# Fitting a nanobody to an HPt domain

A surface that mixes aromatic rings with amides and charged groups poses a chemical problem: a binder must cover the rings without stranding polar atoms away from water. Here that surface belonged to an HPt domain-containing protein from Campylobacterota. All structures and changes in binding were computed, not measured.

Target: MKKIIRETEAIAYEHLKAFGFPEEQITPLVDRAKKDLQANLTKLEILLHEDTISIDEINNVLHALKGLLFNLGNHALAEKLNEIRSHLESDVALKEISQILFDET

Starting nanobody: QVQLQESGGGLVQAGGSLRLSCAASGSLDDDYLAGWYRQAPGKLRELVAAILAAEMPFYADSVKGRFTISRDNAKNTVYLQMNSLKAEDTAVYYCNAAASLGGKAGSYWGQGTQVTVSS

Structure prediction before any mutation:
């Protein structure tokens, strides 16, 4: 399981509880958001391995990931993704994205 | 610096309607978690409604079916449509947003708008 999903799940319940959600509504929200995180990470992996890399499609997926991460309280990673979006045309940005995707520690 | 400004409060008869707005004065980068809270004198502040990015809205049981939360991202504004108002809805209403501004995460509160429902 990707580190970003594991870390985000670990903080999401307390984040939403502190925002005021009743606990019975938090579990369905987190489960849905985890599925969306997994789907967007898979899409990003595919885009990064295409013969011709589409910066626009990568940016759209990063935008979706950022929103999900903010909702679940992983603000640090959401900010990092948004910073990466600001220089997506560089080789450095693509390497940073790959490091995030493949980090399973 | 982001400031949230609530508007649309006032005095209304029971059974009436009000629409609250929460406008951000700064640029918010993306979808964000937003909520409306209310606090009556001598009571704890309670979450009334929330909206997640691309997620379904949440409502407290006491307002379900009467209140509707929505968002206009082009205007950086969150709305609370309040219908069938009751005296127990009387409170100061606050908006809160958990959002990114200039790539930095933050939690922001408005100063509140008074809603008074007379019988």
């Amino acid at each position: 399981m990707k580190k970003i999903i594991r870390e985000t799940e670990a903080i999401a319940y307390e984040h939403l509880k502190a925002f005021g959600f009743p606990e019975e509504q938090i579990t369905p929200l987190v489960d849905r958001a985890k599925k969306d995180l997994q789907a967007n990470l898979t899409k990003l992996e595919i885009l990064l391995h295409e013969d011709t890399i589409s910066i626009d499609e990568i940016n759209n997926v990063l935008h979706a990931l950022k929103g999900l991460l903010f909702n679940l309280g992983n603000h640090a990673l959401a900010e990092k993704l948004n910073e990466i979006r600001s220089h997506l045309e560089s080789d450095v940005a693509l390497k940073e994205i790959s490091q995030i995707l493949f980090d399973e520690t | 610096q982001v400031q949230l400004q609530e508007s649309g409060g006032g005095l209304v008869q029971a059974g009436g309607s009000l629409r609250l707005s929460c406008a951000a004065s700064g640029s918010l980068d993306d979808d964000y978690l937003a909520g409306w809270y209310r606090q009556a004198p001598g009571k704890l502040r309670e979450l009334v409604a929330a909206i997640l990015a691309a997620e379904m809205p949440f409502y407290a049981d006491s307002v379900k079916g009467r209140f509707t939360i929505s968002r206009d991202n082009a205007k950086n504004t969150v709305y609370l449509q309040m219908n069938s108002l009751k005296a127990e809805d009387t409170a100061v209403y606050y908006c809160n947003a958990a959002a990114s501004l200039g790539g930095k995460a933050g939690s922001y509160w408005g100063q509140g708008t008074q809603v008074t429902v007379s019988s």

Numbering runs sequentially along each chain, not by an antibody scheme. Initially, binder L33, Y37, L47, A50 and F58 gathered around target F19 to Q25, while binder S100 and A105 met target F70. Every swap was made in the binder, and each mutant was compared with the parent sequence, the best design up to that point.

## F58W/G103W

In CDR2, F58 lay against target F21, P22 and Q25; in CDR3, G103 grazed target E79. The mutant outperformed the start in silico and became the parent sequence. The pose shifted, and W58 added packing on target L29 and a hydrogen bond to Q25, while W103 found no steady partner. Tryptophan's ring NH, which phenylalanine lacks, plausibly contributed.

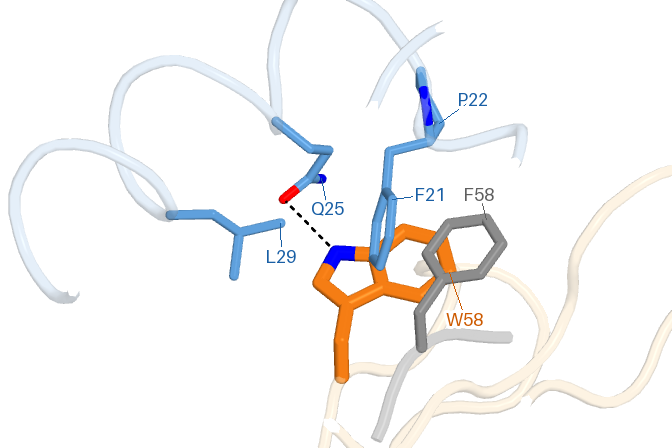
F58W beside target F21, P22, Q25 and L29, with the old side chain gray, the new orange and target residues blue. Each close-up shows one of several predicted models, with close polar atoms joined by dashes; the description keeps to bonds found in a majority of the models.

## A97N/A99V/S100G

In CDR3, A97 and A99 brushed target F19 and H75 respectively, and S100 rested on target F70. Predicted binding hardly changed, so the parent sequence stayed. G100 lost that ring, but binder V99 and A98 picked it up, suggesting an even trade.

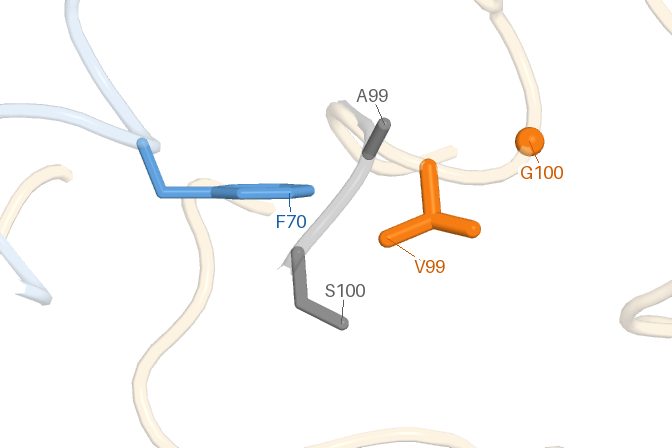
S100G and A99V near target F70, with the old binder laid onto the new pose.

## L52H/L101V

L52 in CDR2 skimmed target F21 and N71, and L101 in CDR3 leaned on target E79. The swaps were expected to hurt greatly. No reliable pose emerged, leaving only the conjecture that polar histidine suited the aromatic neighbor poorly.

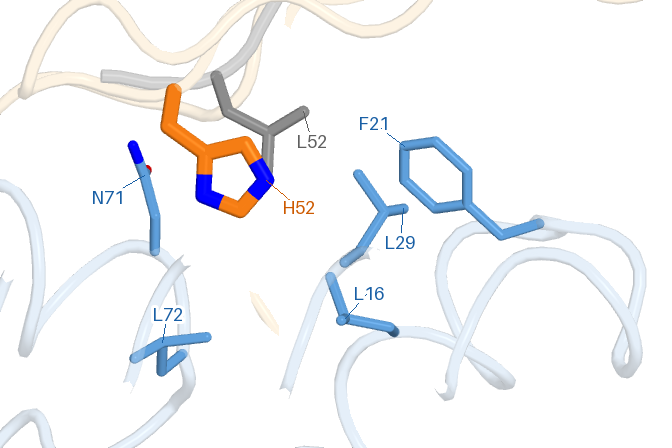
L52H among target L16, F21, L29 and N71.

## Y32T/M56G/L101F

Y32 in CDR1 grazed target N71, M56 in CDR2 lay along target R32, and L101 met target E79. This mutant underperformed in silico. None of the replacements held a steady contact, and a new salt bridge from binder E55 to target R32 apparently fell short of compensating.

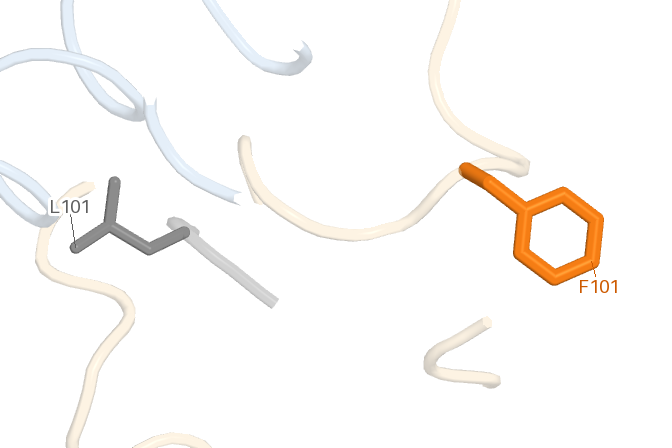
L101F, with the old binder laid onto the new pose and no target residue close enough to draw.

## M56Y/L101V

Replacing M56 and L101, the partners of target R32 and E79, was expected to hurt. Y56 kept target R32 and hydrogen-bonded to target D36, but V101 disengaged and binder L33 stopped packing against target N71. Those losses may have outweighed the new bond.

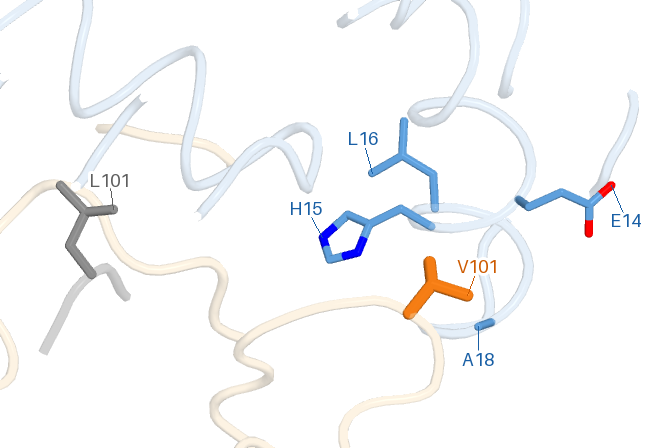
L101V near target E14, H15, L16 and A18, with the old binder laid onto the new pose.

## L33I/A99V

L33 in CDR1 nestled against target F19 and N71, its backbone hydrogen-bonding to the latter; A99 brushed target H75. The mutant underperformed in silico. I33 reached target F70 but lost the hydrogen bond, and binder Y37 lost its packing on target F19. Branching next to the backbone perhaps disturbed the fit.

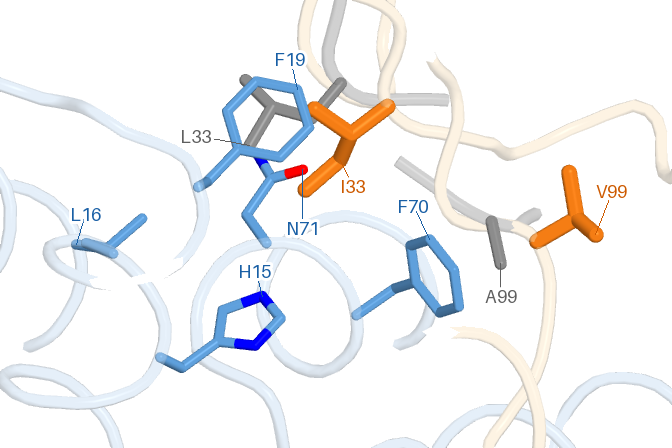
L33I and A99V beside target F19, F70 and N71.

## L52S/L101S

Serines replaced the leucines bordering target F21 and N71 and resting on target E79. The result underperformed badly in silico, with no dependable pose. Lost hydrophobic surface was a possible cause.

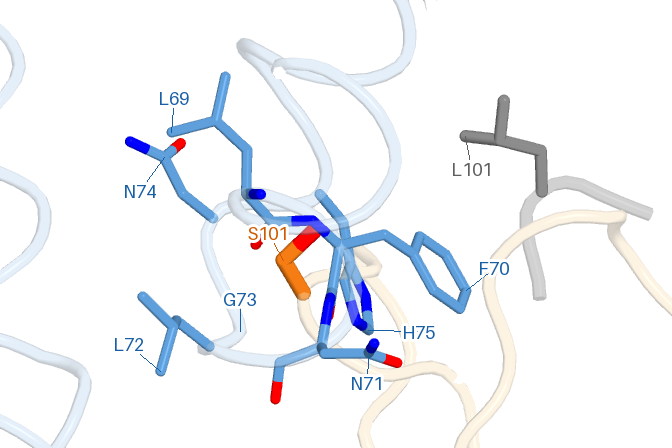
L101S near target F70, N74 and H75, with the mutant laid onto the earlier pose.

## L33I/L101M

L33 had engaged target F19 and N71, and L101 target E79. These swaps were expected to hurt. M101 moved to target F19, while I33 kept its packing but again lacked the backbone hydrogen bond, strengthening the suspicion that isoleucine was an awkward shape here.

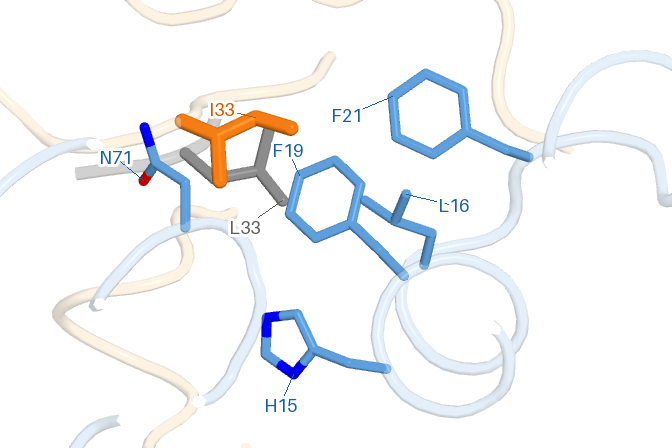
L33I among target F19, F21 and N71.

## L52Y/M56L/L101I

L52 lightly touched target F21 and N71, while M56 and L101 met target R32 and E79. In silico, the mutant fell far below the parent sequence. It could not be placed confidently, so contacts offered no explanation.

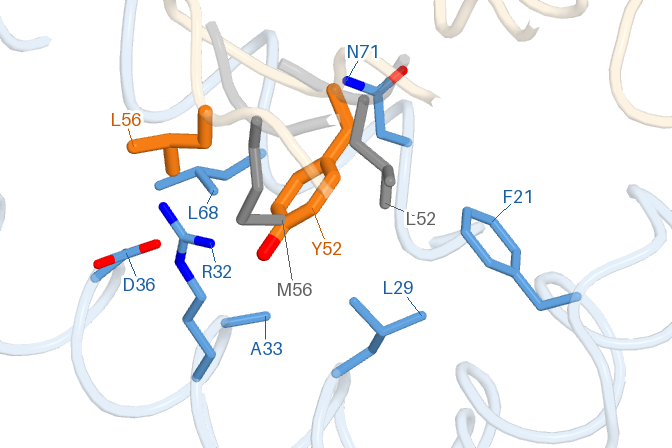
L52Y and M56L near target F21, R32 and N71.

## L33K/A99K

Lysines replaced L33, against target F19 and N71, and A99, at the edge of target H75. The pair was expected to hurt severely. K33 hydrogen-bonded to target H15 and the F70 backbone, while K99 only grazed F70. Pressing charged K33 against target F19 and F70 probably cost more in lost hydration than those bonds repaid.

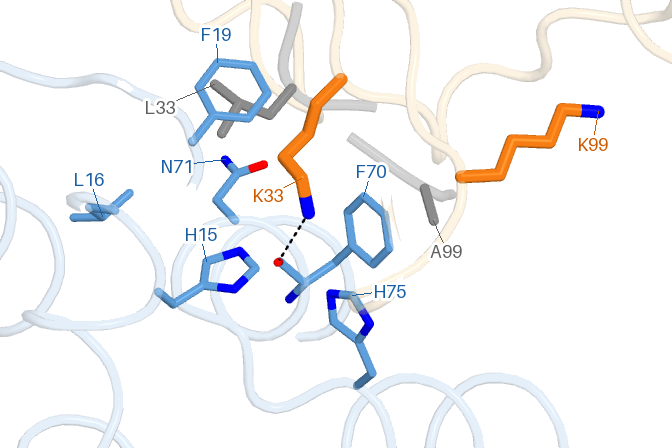
L33K and A99K beside target H15, F19, F70 and H75.

## D31F/L33F

D31 in CDR1 formed a salt bridge with target K66, L33 covered target F19, and both backbones bonded to target N71. The mutant underperformed heavily in silico and gave no trustworthy pose. Either lost charge pairing or crowding by the rings could have been responsible.

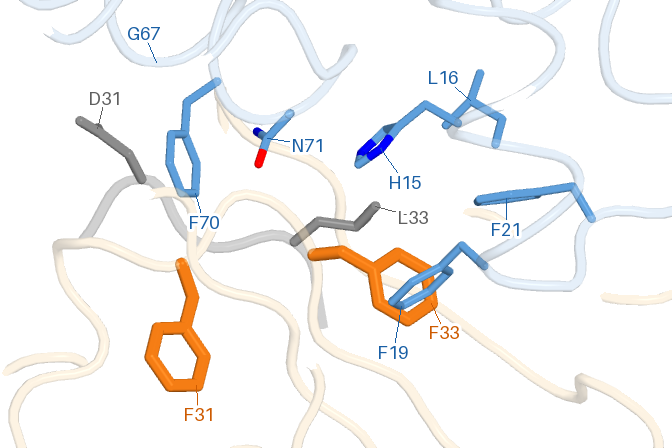
L33F and D31F near target F19, G67, F70 and N71, with the mutant laid onto the earlier pose.

## A53T/S100A/L101I

A53 in CDR2 skimmed target L68 and N71; S100 and L101 met target F70 and E79. The swaps were expected neither to help nor to hurt, and were not kept. Both CDR3 positions disengaged, but T53 settled on target L68, and the backbones of binder L52 and E55 bonded to target N71 and R32. Gains in one loop seemingly balanced losses in another.

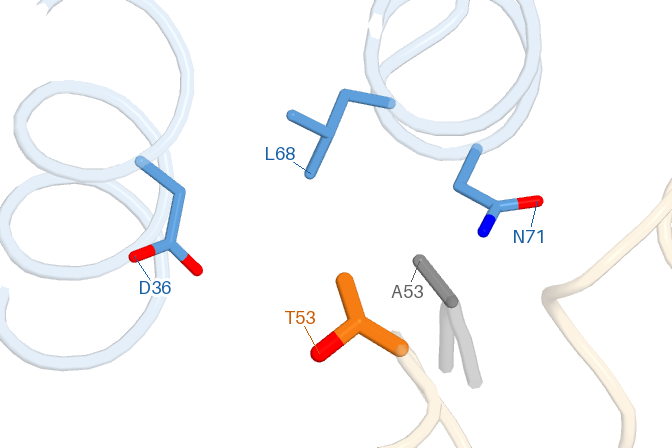
A53T beside target D36, L68 and N71.

## L33D/L101R

Charged residues replaced L33, which covered target F19 and N71, and L101, which leaned on target E79. The swaps were expected to hurt greatly, and no convincing pose was found. Together with the lysine result, this suggested that position 33 tolerated neither charge beside the target's ring.

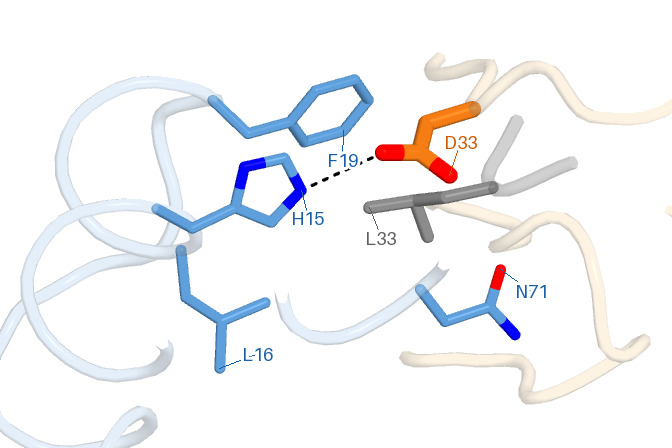
L33D near target H15, L16, F19 and N71.

## L52F/S100R

L52 only just reached target F21 and N71, and S100 rested on target F70. This mutant outperformed the parent sequence in silico and replaced it. F52 packed against both its neighbors, and the backbone hydrogen bond to target N71 passed from binder L33 to A53. R100 merely brushed target H75, so the larger nonpolar ring seemed the likelier contributor, although neither swap was tested alone.

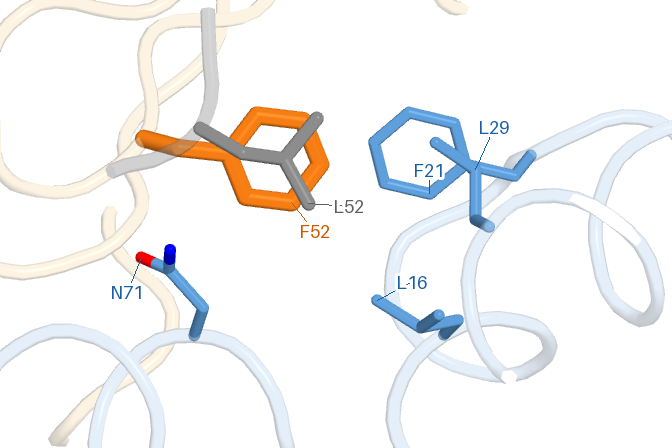
L52F among target L16, F21, L29 and N71.

## W58F/W103G

W58 covered target F21, P22 and Q25 and hydrogen-bonded to Q25; W103 skimmed target H75. Restoring the starting residues was expected to hurt severely. The pose shifted, F58 kept the packing without the bond, and binder Y32 and L33 slipped off target F70 and F21. The tryptophan NH again appeared useful, though position 103 could also have mattered.

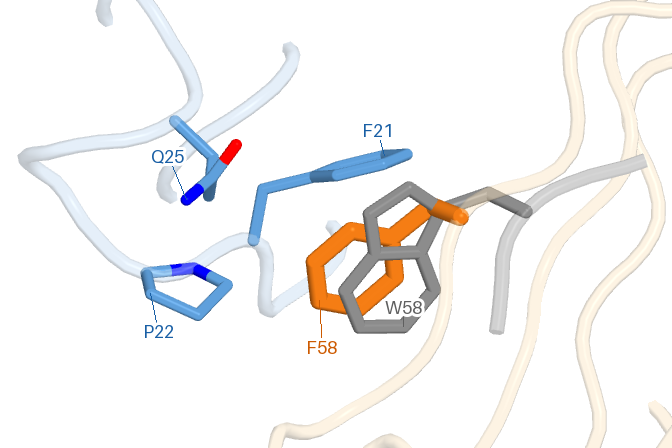
W58F beside target F21, P22 and Q25.

## A54S/E55G/A98V

A54 and E55 in CDR2 had no lasting target partners, while A98 in CDR3 lay on target F19. The swaps were expected to help, and the mutant became the parent sequence. S54 and G55 stayed unengaged, but V98 spanned target F19 and F70. Binder R100 and A105 also gained packing on target F70, and the D31 backbone bonded to target N71. Valine's extra methyl groups may have filled space between the rings, though the CDR2 swaps could have acted indirectly.

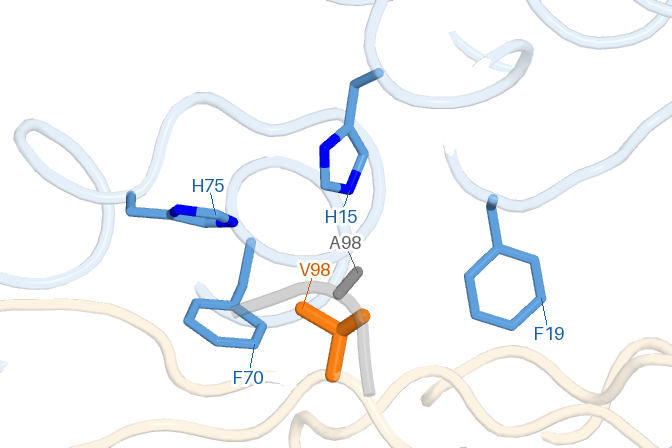
A98V among target H15, F19, F70 and H75.

## A34S/F52L/M56A

A34 in CDR1 grazed target F19, F52 pressed on target F21 and N71, and M56 lay along target R32. The mutant underperformed badly in silico. L52 lost target F21, A56 lost target R32, and binder D31 let go of target F70 and N71. The smaller CDR2 side chains probably left gaps.

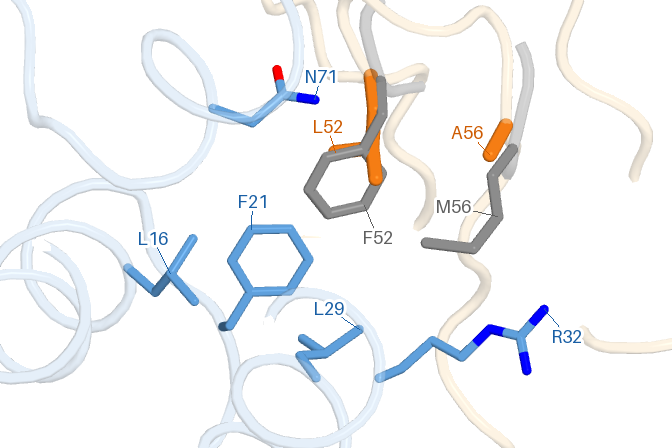
F52L and M56A near target F21, R32 and N71.

## D31L/A34I

D31 paired with target K66, packed against G67 and F70, and bonded to N71 through its backbone; A34 brushed target F19. These swaps were expected to hurt greatly. L31 kept no steady contact, I34 still only grazed target F19, and binder V98 left both rings. Removing the carboxylate likely released an anchor.

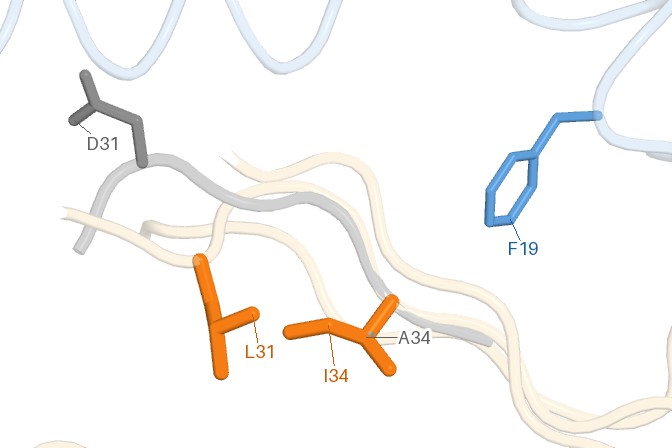
D31L and A34I with target F19, the old binder laid onto the new pose.

## D31L/A50K

D31 held the salt bridge to target K66, and A50 in CDR2 sat against target F21. This mutant underperformed heavily in silico and yielded no reliable pose. Both the missing acid and a long, charged side chain beside target F21 were plausible causes.

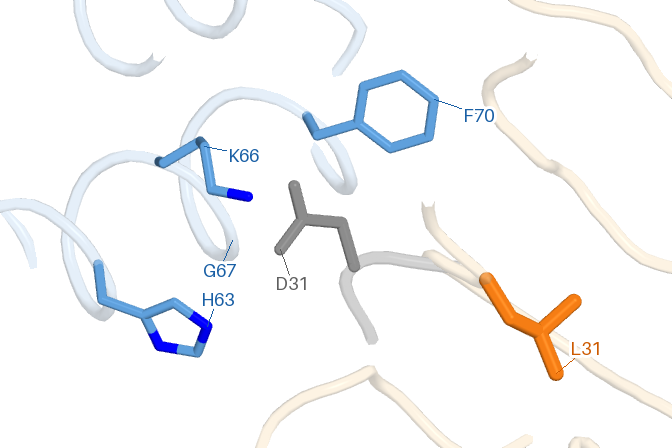
D31L near target H63, K66, G67 and F70, with the mutant laid onto the earlier pose.

## What this target wants from a binder

The best design combined F58W/G103W, L52F/S100R and A54S/E55G/A98V, and far outperformed the start in silico.

Final nanobody: QVQLQESGGGLVQAGGSLRLSCAASGSLDDDYLAGWYRQAPGKLRELVAAIFASGMPWYADSVKGRFTISRDNAKNTVYLQMNSLKAEDTAVYYCNAVARLGWKAGSYWGQGTQVTVSS

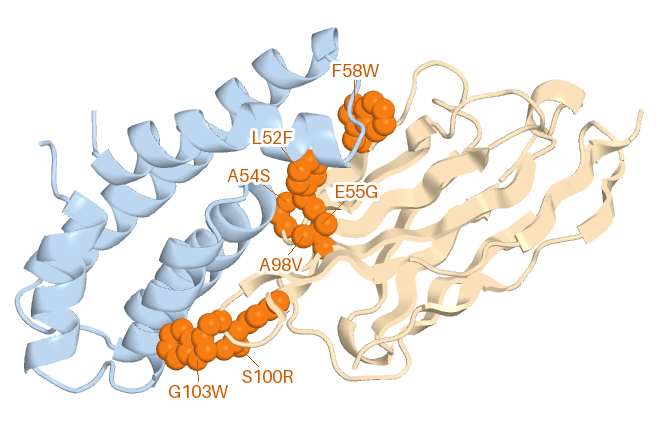
The final complex, with the target pale blue, the binder pale orange and side chains that differ from the start as orange spheres.

The predictions favored nonpolar cover for the target's three rings: binder L33 and V98 on F19, V98 and A105 on F70, and A50, F52 and W58 on F21, supported by framework Y37 and L47. They also favored well-placed polar partners: binder D31 for target K66, the W58 ring NH for target Q25, and backbone groups for target N71. In the final model, binder M56 lay along target R32, and R100 paired with target E79.

The predictions disfavored mutants with charge or altered shape at position 33, a polar group at 52, a shortened side chain at 56, or no acid at 31. No mutant that replaced L101 improved on its parent sequence. Because swaps always came in groups, each of these preferences remained an inference.